# Mutating a nanobody against a Rummeliibacillus ubiquitin-like protein

The target is a ubiquitin-like domain-containing protein from Rummeliibacillus, and the sequence used here may cover just one domain.

Target sequence: MNHKRVTIDFMQSGGGNYDIAISQKMTVKQLLQSLAASLHTSIDLNSVIKLPLKQKTMMPEDRFMDYSISNGELLVVYSEQDKKGES

The binder is a 118-residue nanobody that starts as: EVQLVESGGGLVQPGGSLRLSCTASGMDARYKDMGWYRQAPGNQRELAATITSGGSTNYADSVKGRFTISRDKNTVYLQMNSLKPEDTAVYYCHLLEPAGGGVEIYYWGQGTQVTVSS

Backbone model:
Amino acid sequence: MNHKRVTIDFMQSGGGNYDIAISQKMTVKQLLQSLAASLHTSIDLNSVIKLPLKQKTMMPEDRFMDYSISNGELLVVYSEQDKKGES
Amino acid sequence: EVQLVESGGGLVQPGGSLRLSCTASGMDARYKDMGWYRQAPGNQRELAATITSGGSTNYADSVKGRFTISRDKNTVYLQMNSLKPEDTAVYYCHLLEPAGGGVEIYYWGQGTQVTVSS
């Protein structure tokens, strides 16, 4: 099974960090849907995920398997507002 | 907010016993898998024992027959008997929350030190 242990970071929206296992076949949007339900909180499902260690940005429809995710990867979530902010 | 609070660590002589406790708050942990991991200096964190919501247990080979994991409501216990110097580590309580879609969230306590030394 192509699961990876990663840290997802919601600090940009004032949230916390979570240590999670994800299937590499999931899209960004699918991951955020699962987390929103479990954490009982609103998450902007159009958020992007930045991978600082790879200097890449994943769009909502992108699958983790297409980005060579490693165990220990950091996933930083940026909401619609955050991804428009360039200042 | 989910919090896991460990207790029961300390200094003990070889052959001694300790009982660790961990209580979860901020969620109903009765239906979640819980367990204990440990990390010795310079090593990776490794599984010691887990217990499912249904009571099924799993142990690292290095602790089988000496450690016993049990649970009651939101608390998990680790009874550690016949302790050896190689059991010296920080012991972390762990709770596994399924988040749907095959996603799992790992919650950790802050750790409690166990030192087995003459």

The site on the target combines strand residues (His3, Arg5 and Tyr18 through Ala21), helix residues (Gln30, Leu31, Ser34, Leu35, Ala37 and Ser38) and the loop residues Met26 and Leu39. The starting nanobody meets it mainly through CDR3, its third variable loop, with framework Trp108 adding a hydrogen bond to target Asp19.

Numbering is sequential along each chain rather than by an antibody scheme, and all mutations are in the binder. Every structure and binding effect described here comes from computational prediction, not from experiment.

## 1. Gly100 to Val, Gly102 to Asn, Glu104 to Asp

The predicted verdict on these three CDR3 mutations is strongly detrimental. The original residues hydrogen-bond through their backbones to target Ser34, His3 and Ala21, respectively, whereas the mutant cannot be placed reliably. Glycine allows backbone angles that other residues resist, so the loop may lose its shape.

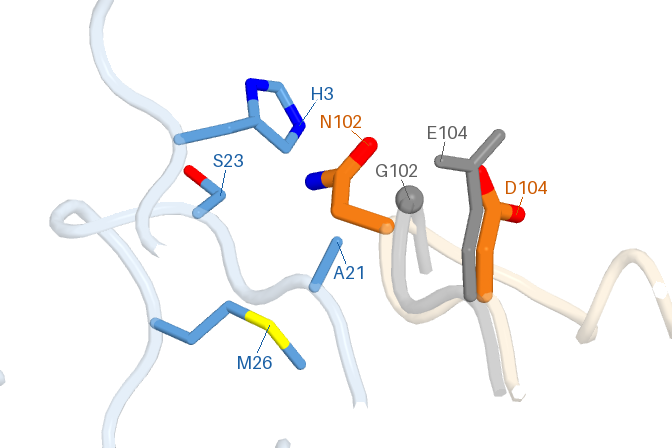
Gly102 to Asn and Glu104 to Asp, with old side chains gray, new ones orange, and target His3, Ala21, Ser23 and Met26 blue. Here and below, any dashes link polar atoms that lie close in one sampled model; the discussion ignores those that don't recur across predictions.

## 2. Tyr107 to Asn

After Tyr107 to Asn in CDR3, the predicted affinity is higher. The tyrosine rests against target Tyr18, while the asparagine has no lasting contact. Elsewhere, binder Tyr37 now meets target Arg5. Removing the ring may let the nanobody settle differently, though the contacts do not fully explain the gain. This mutant becomes the best design so far.

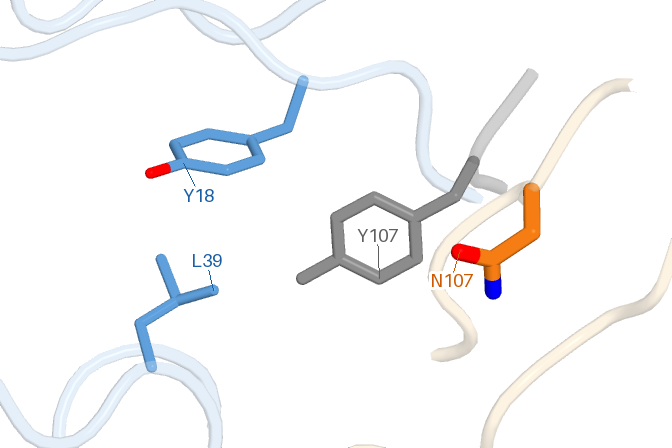
Tyr107 to Asn, with target Tyr18 and Leu39.

## 3. Glu104 to Val

With Glu104 to Val, modelled binding goes down. Either residue forms the backbone hydrogen bond with target Ala21, but binder Tyr37 loses its contact with target Arg5. Since the backbone pairing survives, glutamate's charge or its suitability for a solvent-facing position may be what matters.

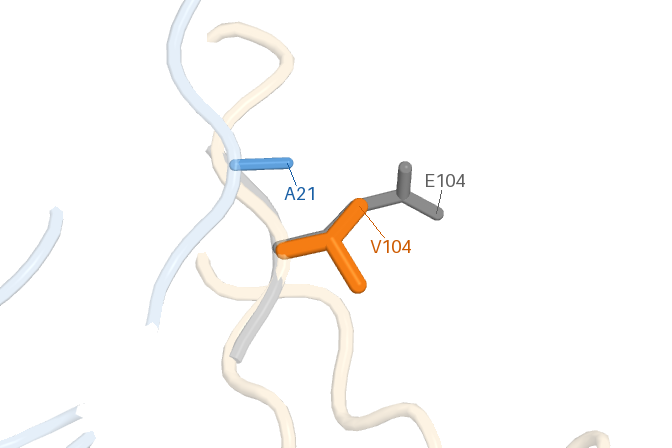
Glu104 to Val, with target Ala21.

## 4. Glu97 to Gln, Gly101 to Leu, Tyr106 to His

These CDR3 mutations are predicted to make the binder neither tighter nor looser than the best design so far. Gln97 gains a hydrogen bond to the backbone of target Ser38. Leu101 lies against target Met26 and Gln30, where glycine only grazes Met26 and Ser34.

His106 keeps the tyrosine's contacts with target Arg5 and Asp19 but gives up Ile20 and Ala21, and binder Tyr37 leaves target Arg5. Gains and losses may cancel, and the mutant is not kept.

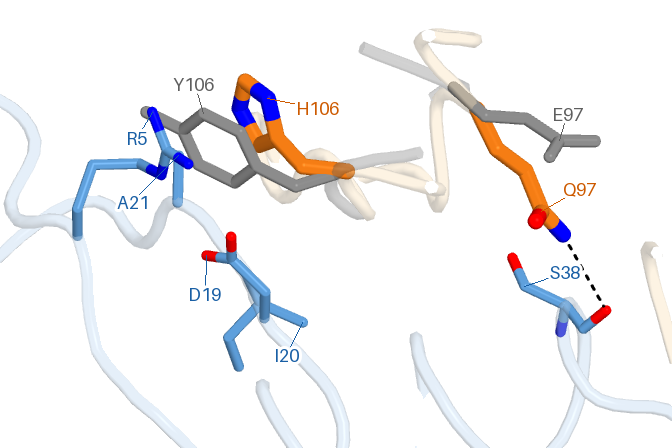
Tyr106 to His and Glu97 to Gln, with target Arg5, Asp19, Ile20, Ala21 and Ser38.

## 5. Gly100 to Arg, Ile105 to Arg, Tyr106 to Lys

For this mutant, predicted binding is far lower, and no dependable complex emerges. Ile105 normally sits against target Ile20 and Leu35, while Tyr106 lies across the target's strands. Arginine at 105 would bring charge into a hydrophobic patch, and lysine at 106 could repel target Arg5. The effect of Arg100 cannot be separated from these.

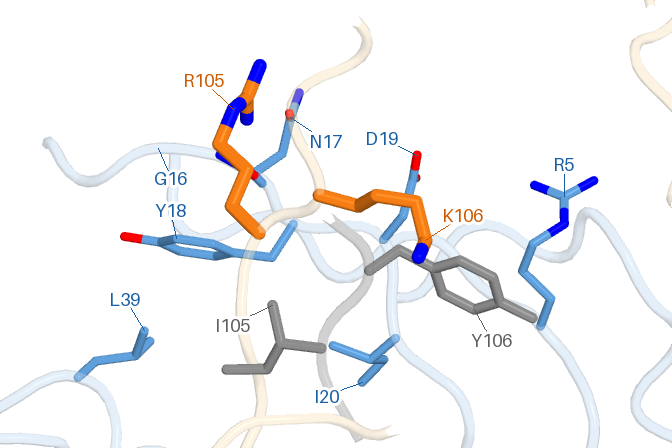
Tyr106 to Lys and Ile105 to Arg overlaid on the earlier pose, with target Arg5, Asp19, Ile20 and Leu39.

## 6. Glu97 to Gln

Versus the best design so far, the Glu97 to Gln mutant is expected to be the weaker binder. Glutamate has no stable target contact, and glutamine only brushes target Ser38, without the hydrogen bond seen in mutant 4. Binder Tyr37 also loses target Arg5. What Gln97 contributes seems to depend on the surrounding sequence.

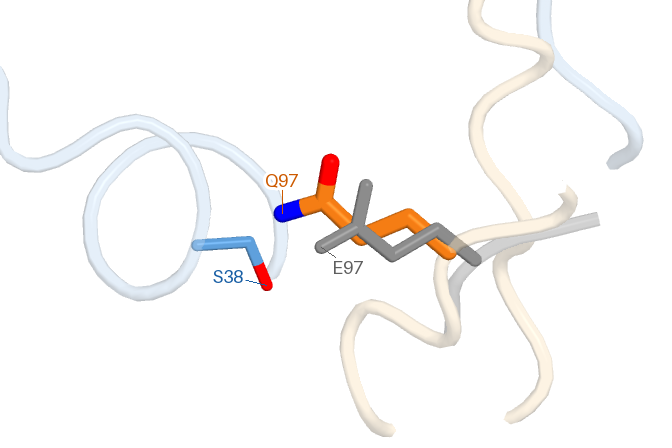
Glu97 to Gln, with target Ser38.

## 7. Gly102 to Gln, Ile105 to Arg, Tyr106 to Lys

The prediction finds this combination very harmful, leaving no trustworthy binding mode. Gly102 makes only glancing contact with target His3, Ala21 and Ser23, but may help the loop turn. The other two mutations repeat those of mutant 5, again suggesting that positive charges are poor replacements for the side chains covering target Ile20.

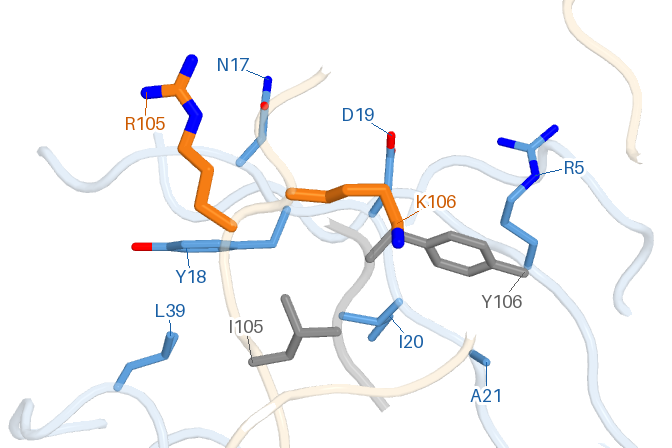
Tyr106 to Lys and Ile105 to Arg superposed on the earlier pose, with target Arg5, Asp19, Ile20 and Ala21.

## 8. Gly100 to Leu, Gly101 to Ser, Glu104 to Ala

After these mutations, computed affinity is much lower. In the parent, Gly100 and Glu104 make backbone hydrogen bonds to target Ser34 and Ala21, and Gly101 skims the surface. The mutant's placement is too uncertain to reveal a cause, although it shares the loss of Glu104 with mutant 3.

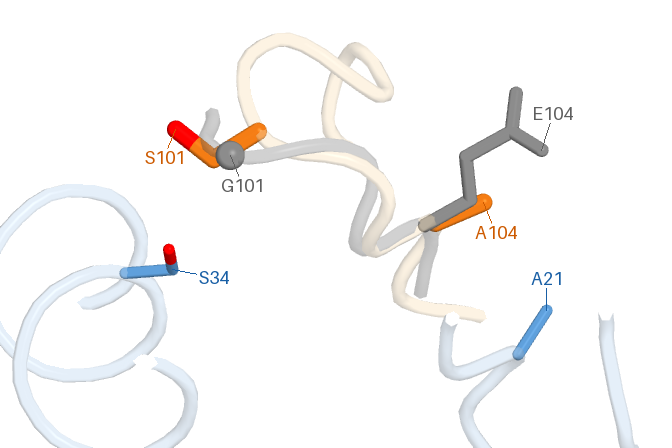
Glu104 to Ala and Gly101 to Ser, with target Ala21 and Ser34.

## 9. Gly101 to Ile, Ile105 to Phe, Tyr106 to Phe

With these three hydrophobic replacements, predicted binding drops sharply, and the nanobody finds no clear position. Phenylalanine may be too bulky for the space Ile105 fills beside target Ile20 and Leu35. Branching at 101 or loss of the Tyr106 hydroxyl could also contribute, but hydrophobicity alone is evidently not enough.

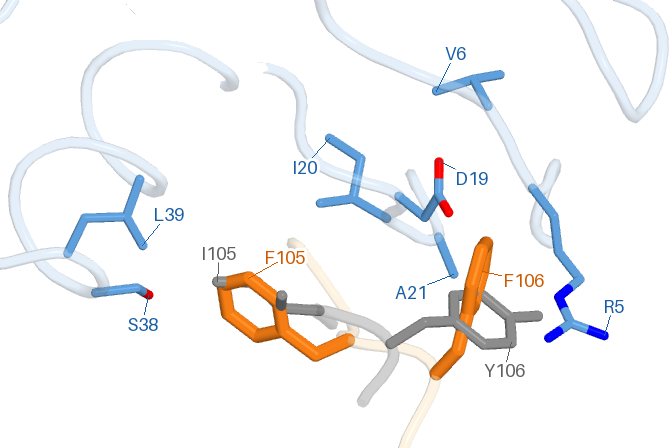
Tyr106 to Phe and Ile105 to Phe, with target Arg5, Asp19, Ile20 and Leu39.

## 10. Gly100 to Pro, Gly101 to Leu, Tyr106 to His

Together, these mutations are predicted to give a tighter binder than the best design so far. Pro100 retains the backbone hydrogen bond to target Ser34 and adds packing against Ser34 and Ala37. Leu101 reaches target Met26 and Gln30. His106 holds target Arg5, Asp19 and Ile20, including the backbone bond to Asp19, but not Ala21. Binder Tyr37 lets go of target Arg5, so that contact appears dispensable.

Proline may stiffen the loop while covering the helix. Mutant 4 shares Leu101 and His106 but also carries Gln97, so it does not isolate the proline's effect. All three mutations are carried forward.

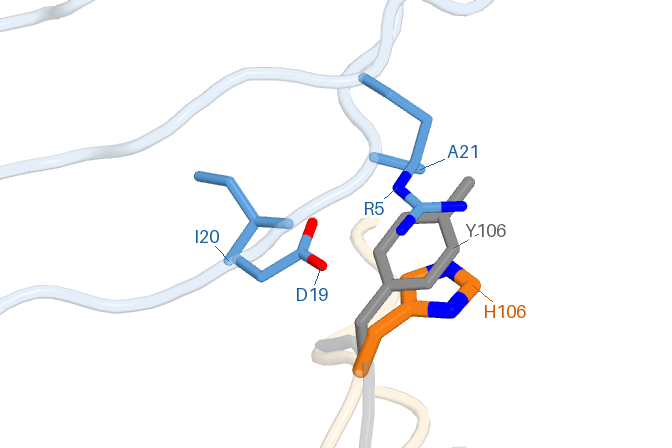
Tyr106 to His, with target Arg5, Asp19, Ile20 and Ala21.

## 11. Gly102 to Ser, Val103 to Ile, Glu104 to Asp

For these chemically conservative mutations, modelled binding is far lower, with no reliable docked structure. Val103 fits against target Met26, Leu31 and Ser34, between Gly102 near target His3 and Glu104 paired with target Ala21. This stretch may be fitted too closely to accept even small changes in shape.

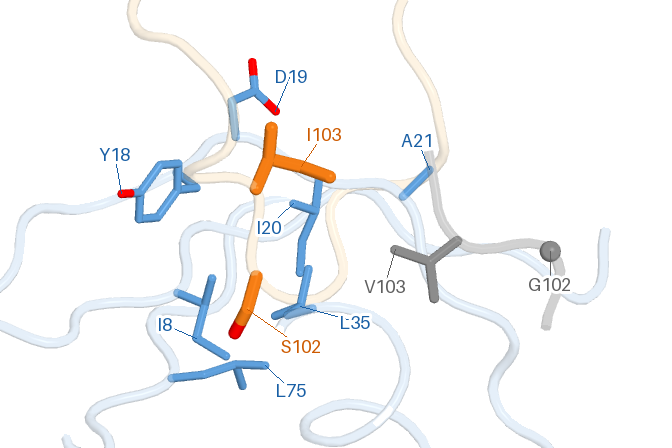
Val103 to Ile and Gly102 to Ser overlaid on the earlier pose, with target Ile20, Ala21 and Leu35.

## 12. Glu97 to Met, Leu101 to Phe, Val103 to Gly

Against the best design so far, this mutant is predicted to be much the weaker binder, and its position is unresolved. Glycine removes the side chain that Val103 sets against target Met26 and Leu31, probably leaving a gap. Replacing Leu101 beside target Gln30, or Glu97 at the edge of target Ser38, may add to the cost.

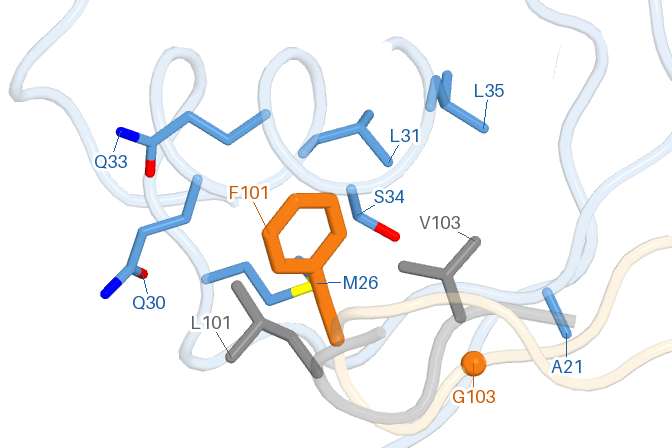
Leu101 to Phe and Val103 to Gly placed on the earlier pose, with target Met26, Gln30, Leu31 and Ser34.

## 13. Pro98 to Asn, Gly102 to Ala, Ile105 to Val

The computed effect of this CDR3 trio is severely detrimental, and no convincing complex forms. Valine is one carbon short of Ile105, which now contacts target Ile20, Leu35 and Leu39. Pro98 and Gly102 hardly reach the target, so any effect of replacing them may come through loop geometry.

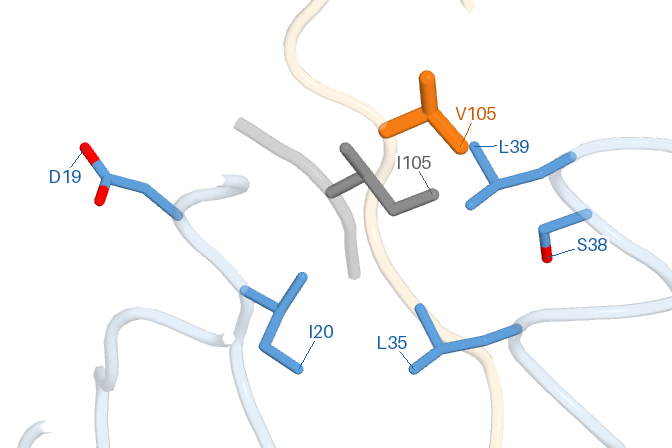
Ile105 to Val, with target Ile20, Leu35 and Leu39.

## 14. Tyr31 to Lys

After Tyr31 to Lys in CDR1, the predicted affinity is about the same. Neither residue makes a persistent contact with the target, which probably explains why a charge can replace the ring. The mutation is not kept.

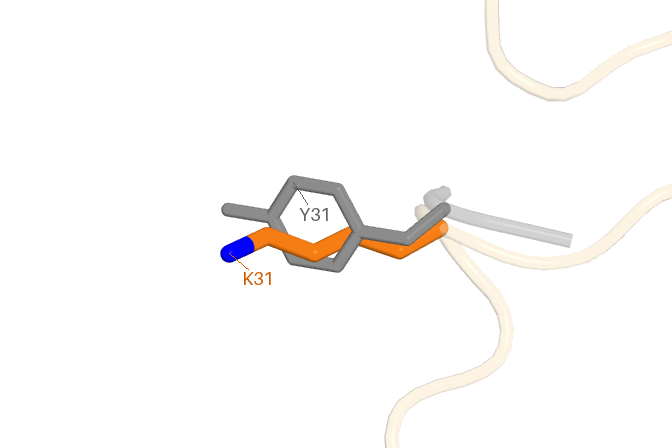
Tyr31 to Lys, with no target residue near enough to draw.

## 15. Lys32 to His, Glu97 to Gln, Asn107 to His

With these mutations, predicted binding goes up. Gln97 hydrogen-bonds to the backbone of target Ser38, which glutamate only grazes, and an amide can donate such a bond where a carboxylate cannot. Binder positions 32 in CDR1 and 107 in CDR3 have no stable target contact before or after.

Gln97 alone is unfavorable in mutant 6, so any benefit may depend on the histidines or on the loop inherited from mutant 10. The triple mutant becomes the best design so far.

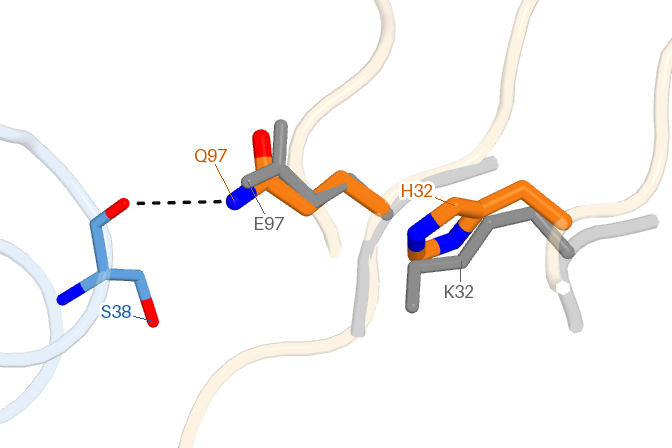
Glu97 to Gln and Lys32 to His, with target Ser38.

## 16. Pro98 to Leu, Pro100 to Gly, Gly102 to Leu

These mutations are expected to make the binder far looser than the best design so far. Leu102 keeps the bond to target His3, pairs with the backbone of Ser23 and rests against Ser23 and Met26, while binder Glu104 gains packing with target Ala21.

However, binder positions 98 and 100 disengage, Leu101 loses target Met26 and Gln30, and Val103 loses target Ser34. The loop appears to peel away from the helix, at a cost the new contacts do not repay.

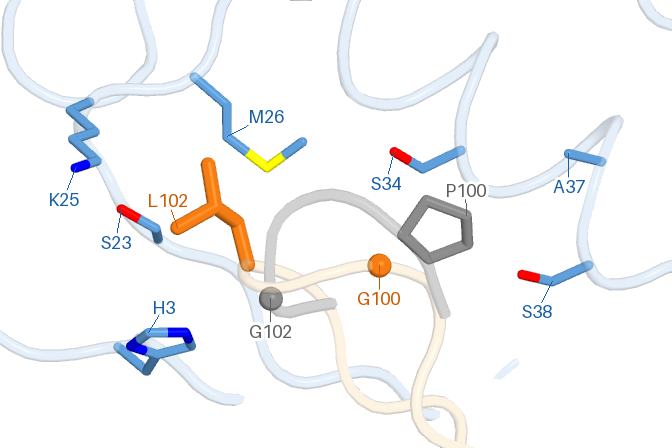
Gly102 to Leu and Pro100 to Gly, with target His3, Ser23, Met26, Ser34 and Ala37.

## 17. Val103 to Pro

For Val103 to Pro, computed binding is much lower, and the mutant has no well-defined placement. Proline probably cannot reproduce valine's fit against target Met26, Leu31 and Ser34. It may also distort the backbone just before Glu104 pairs with target Ala21.

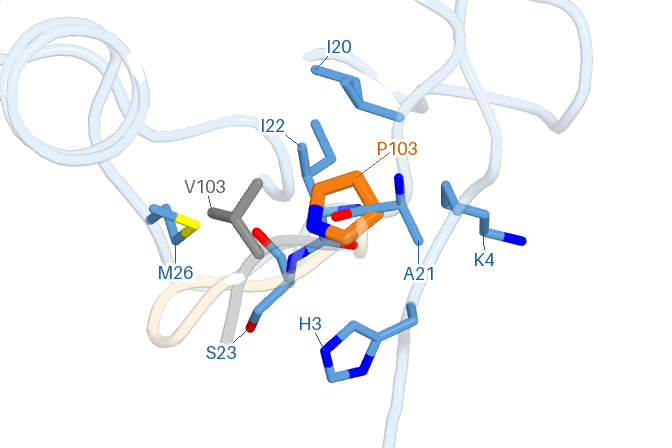
Val103 to Pro superposed on the earlier pose, with target His3, Ile20, Ala21 and Met26.

## 18. Ile105 to Thr

Versus the best design so far, the Ile105 to Thr mutant is predicted to bind far more weakly, with no credible bound arrangement. Threonine is branched like isoleucine but smaller and polar. It likely underfills the patch formed by target Ile20, Leu35 and Leu39 and buries a hydroxyl among nonpolar groups.

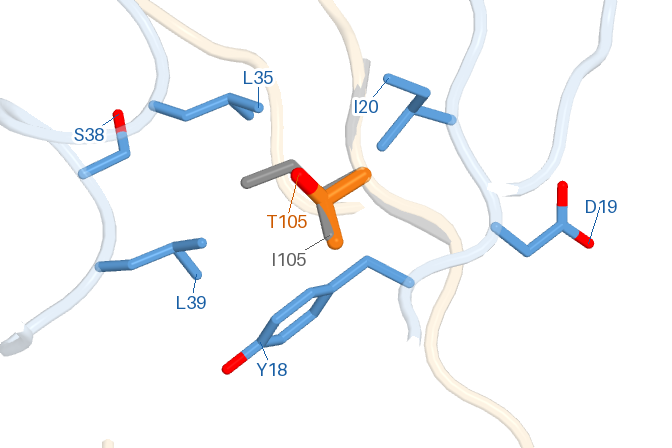
Ile105 to Thr overlaid on the earlier pose, with target Ile20, Leu35 and Leu39.

## The final design and what the target wants

The best design overall is mutant 15, predicted to bind far better than the start. Its net mutations are Lys32 to His, Glu97 to Gln, Gly100 to Pro, Gly101 to Leu, Tyr106 to His and Tyr107 to His.

Final sequence: EVQLVESGGGLVQPGGSLRLSCTASGMDARYHDMGWYRQAPGNQRELAATITSGGSTNYADSVKGRFTISRDKNTVYLQMNSLKPEDTAVYYCHLLQPAPLGVEIHHWGQGTQVTVSS

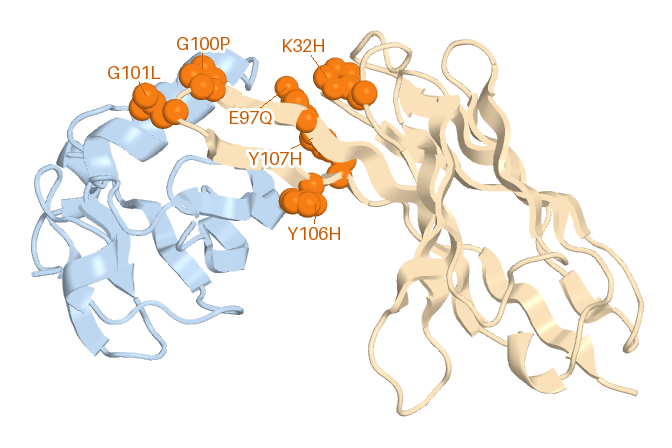
The final complex, with the target pale blue, the binder pale orange and side chains that differ from the start as orange spheres.

The predictions favor a CDR3 that pairs with the target's strand while covering the neighboring helix. Binder Glu104 and His106 make backbone hydrogen bonds with target Ala21 and Asp19, supported by binder Trp108. Position 106 accommodates tyrosine or histidine against target Arg5.

Branched aliphatic side chains form the core, with Val103 on target Met26 and Leu31, and Ile105 on target Ile20, Leu35 and Leu39. Binder Gln97, Pro100 and Leu101 extend the interface along the helix, though each is favored only as part of a combination.

The predictions argue most directly against proline at binder position 103, valine at 104 and threonine at 105. Evidence from combined mutations also discourages positive charges at 105 and 106, resizing 103 or 105, and replacing Pro98. Gly102 is best retained too: every mutant that replaces it is predicted to bind far worse, although none changes it alone.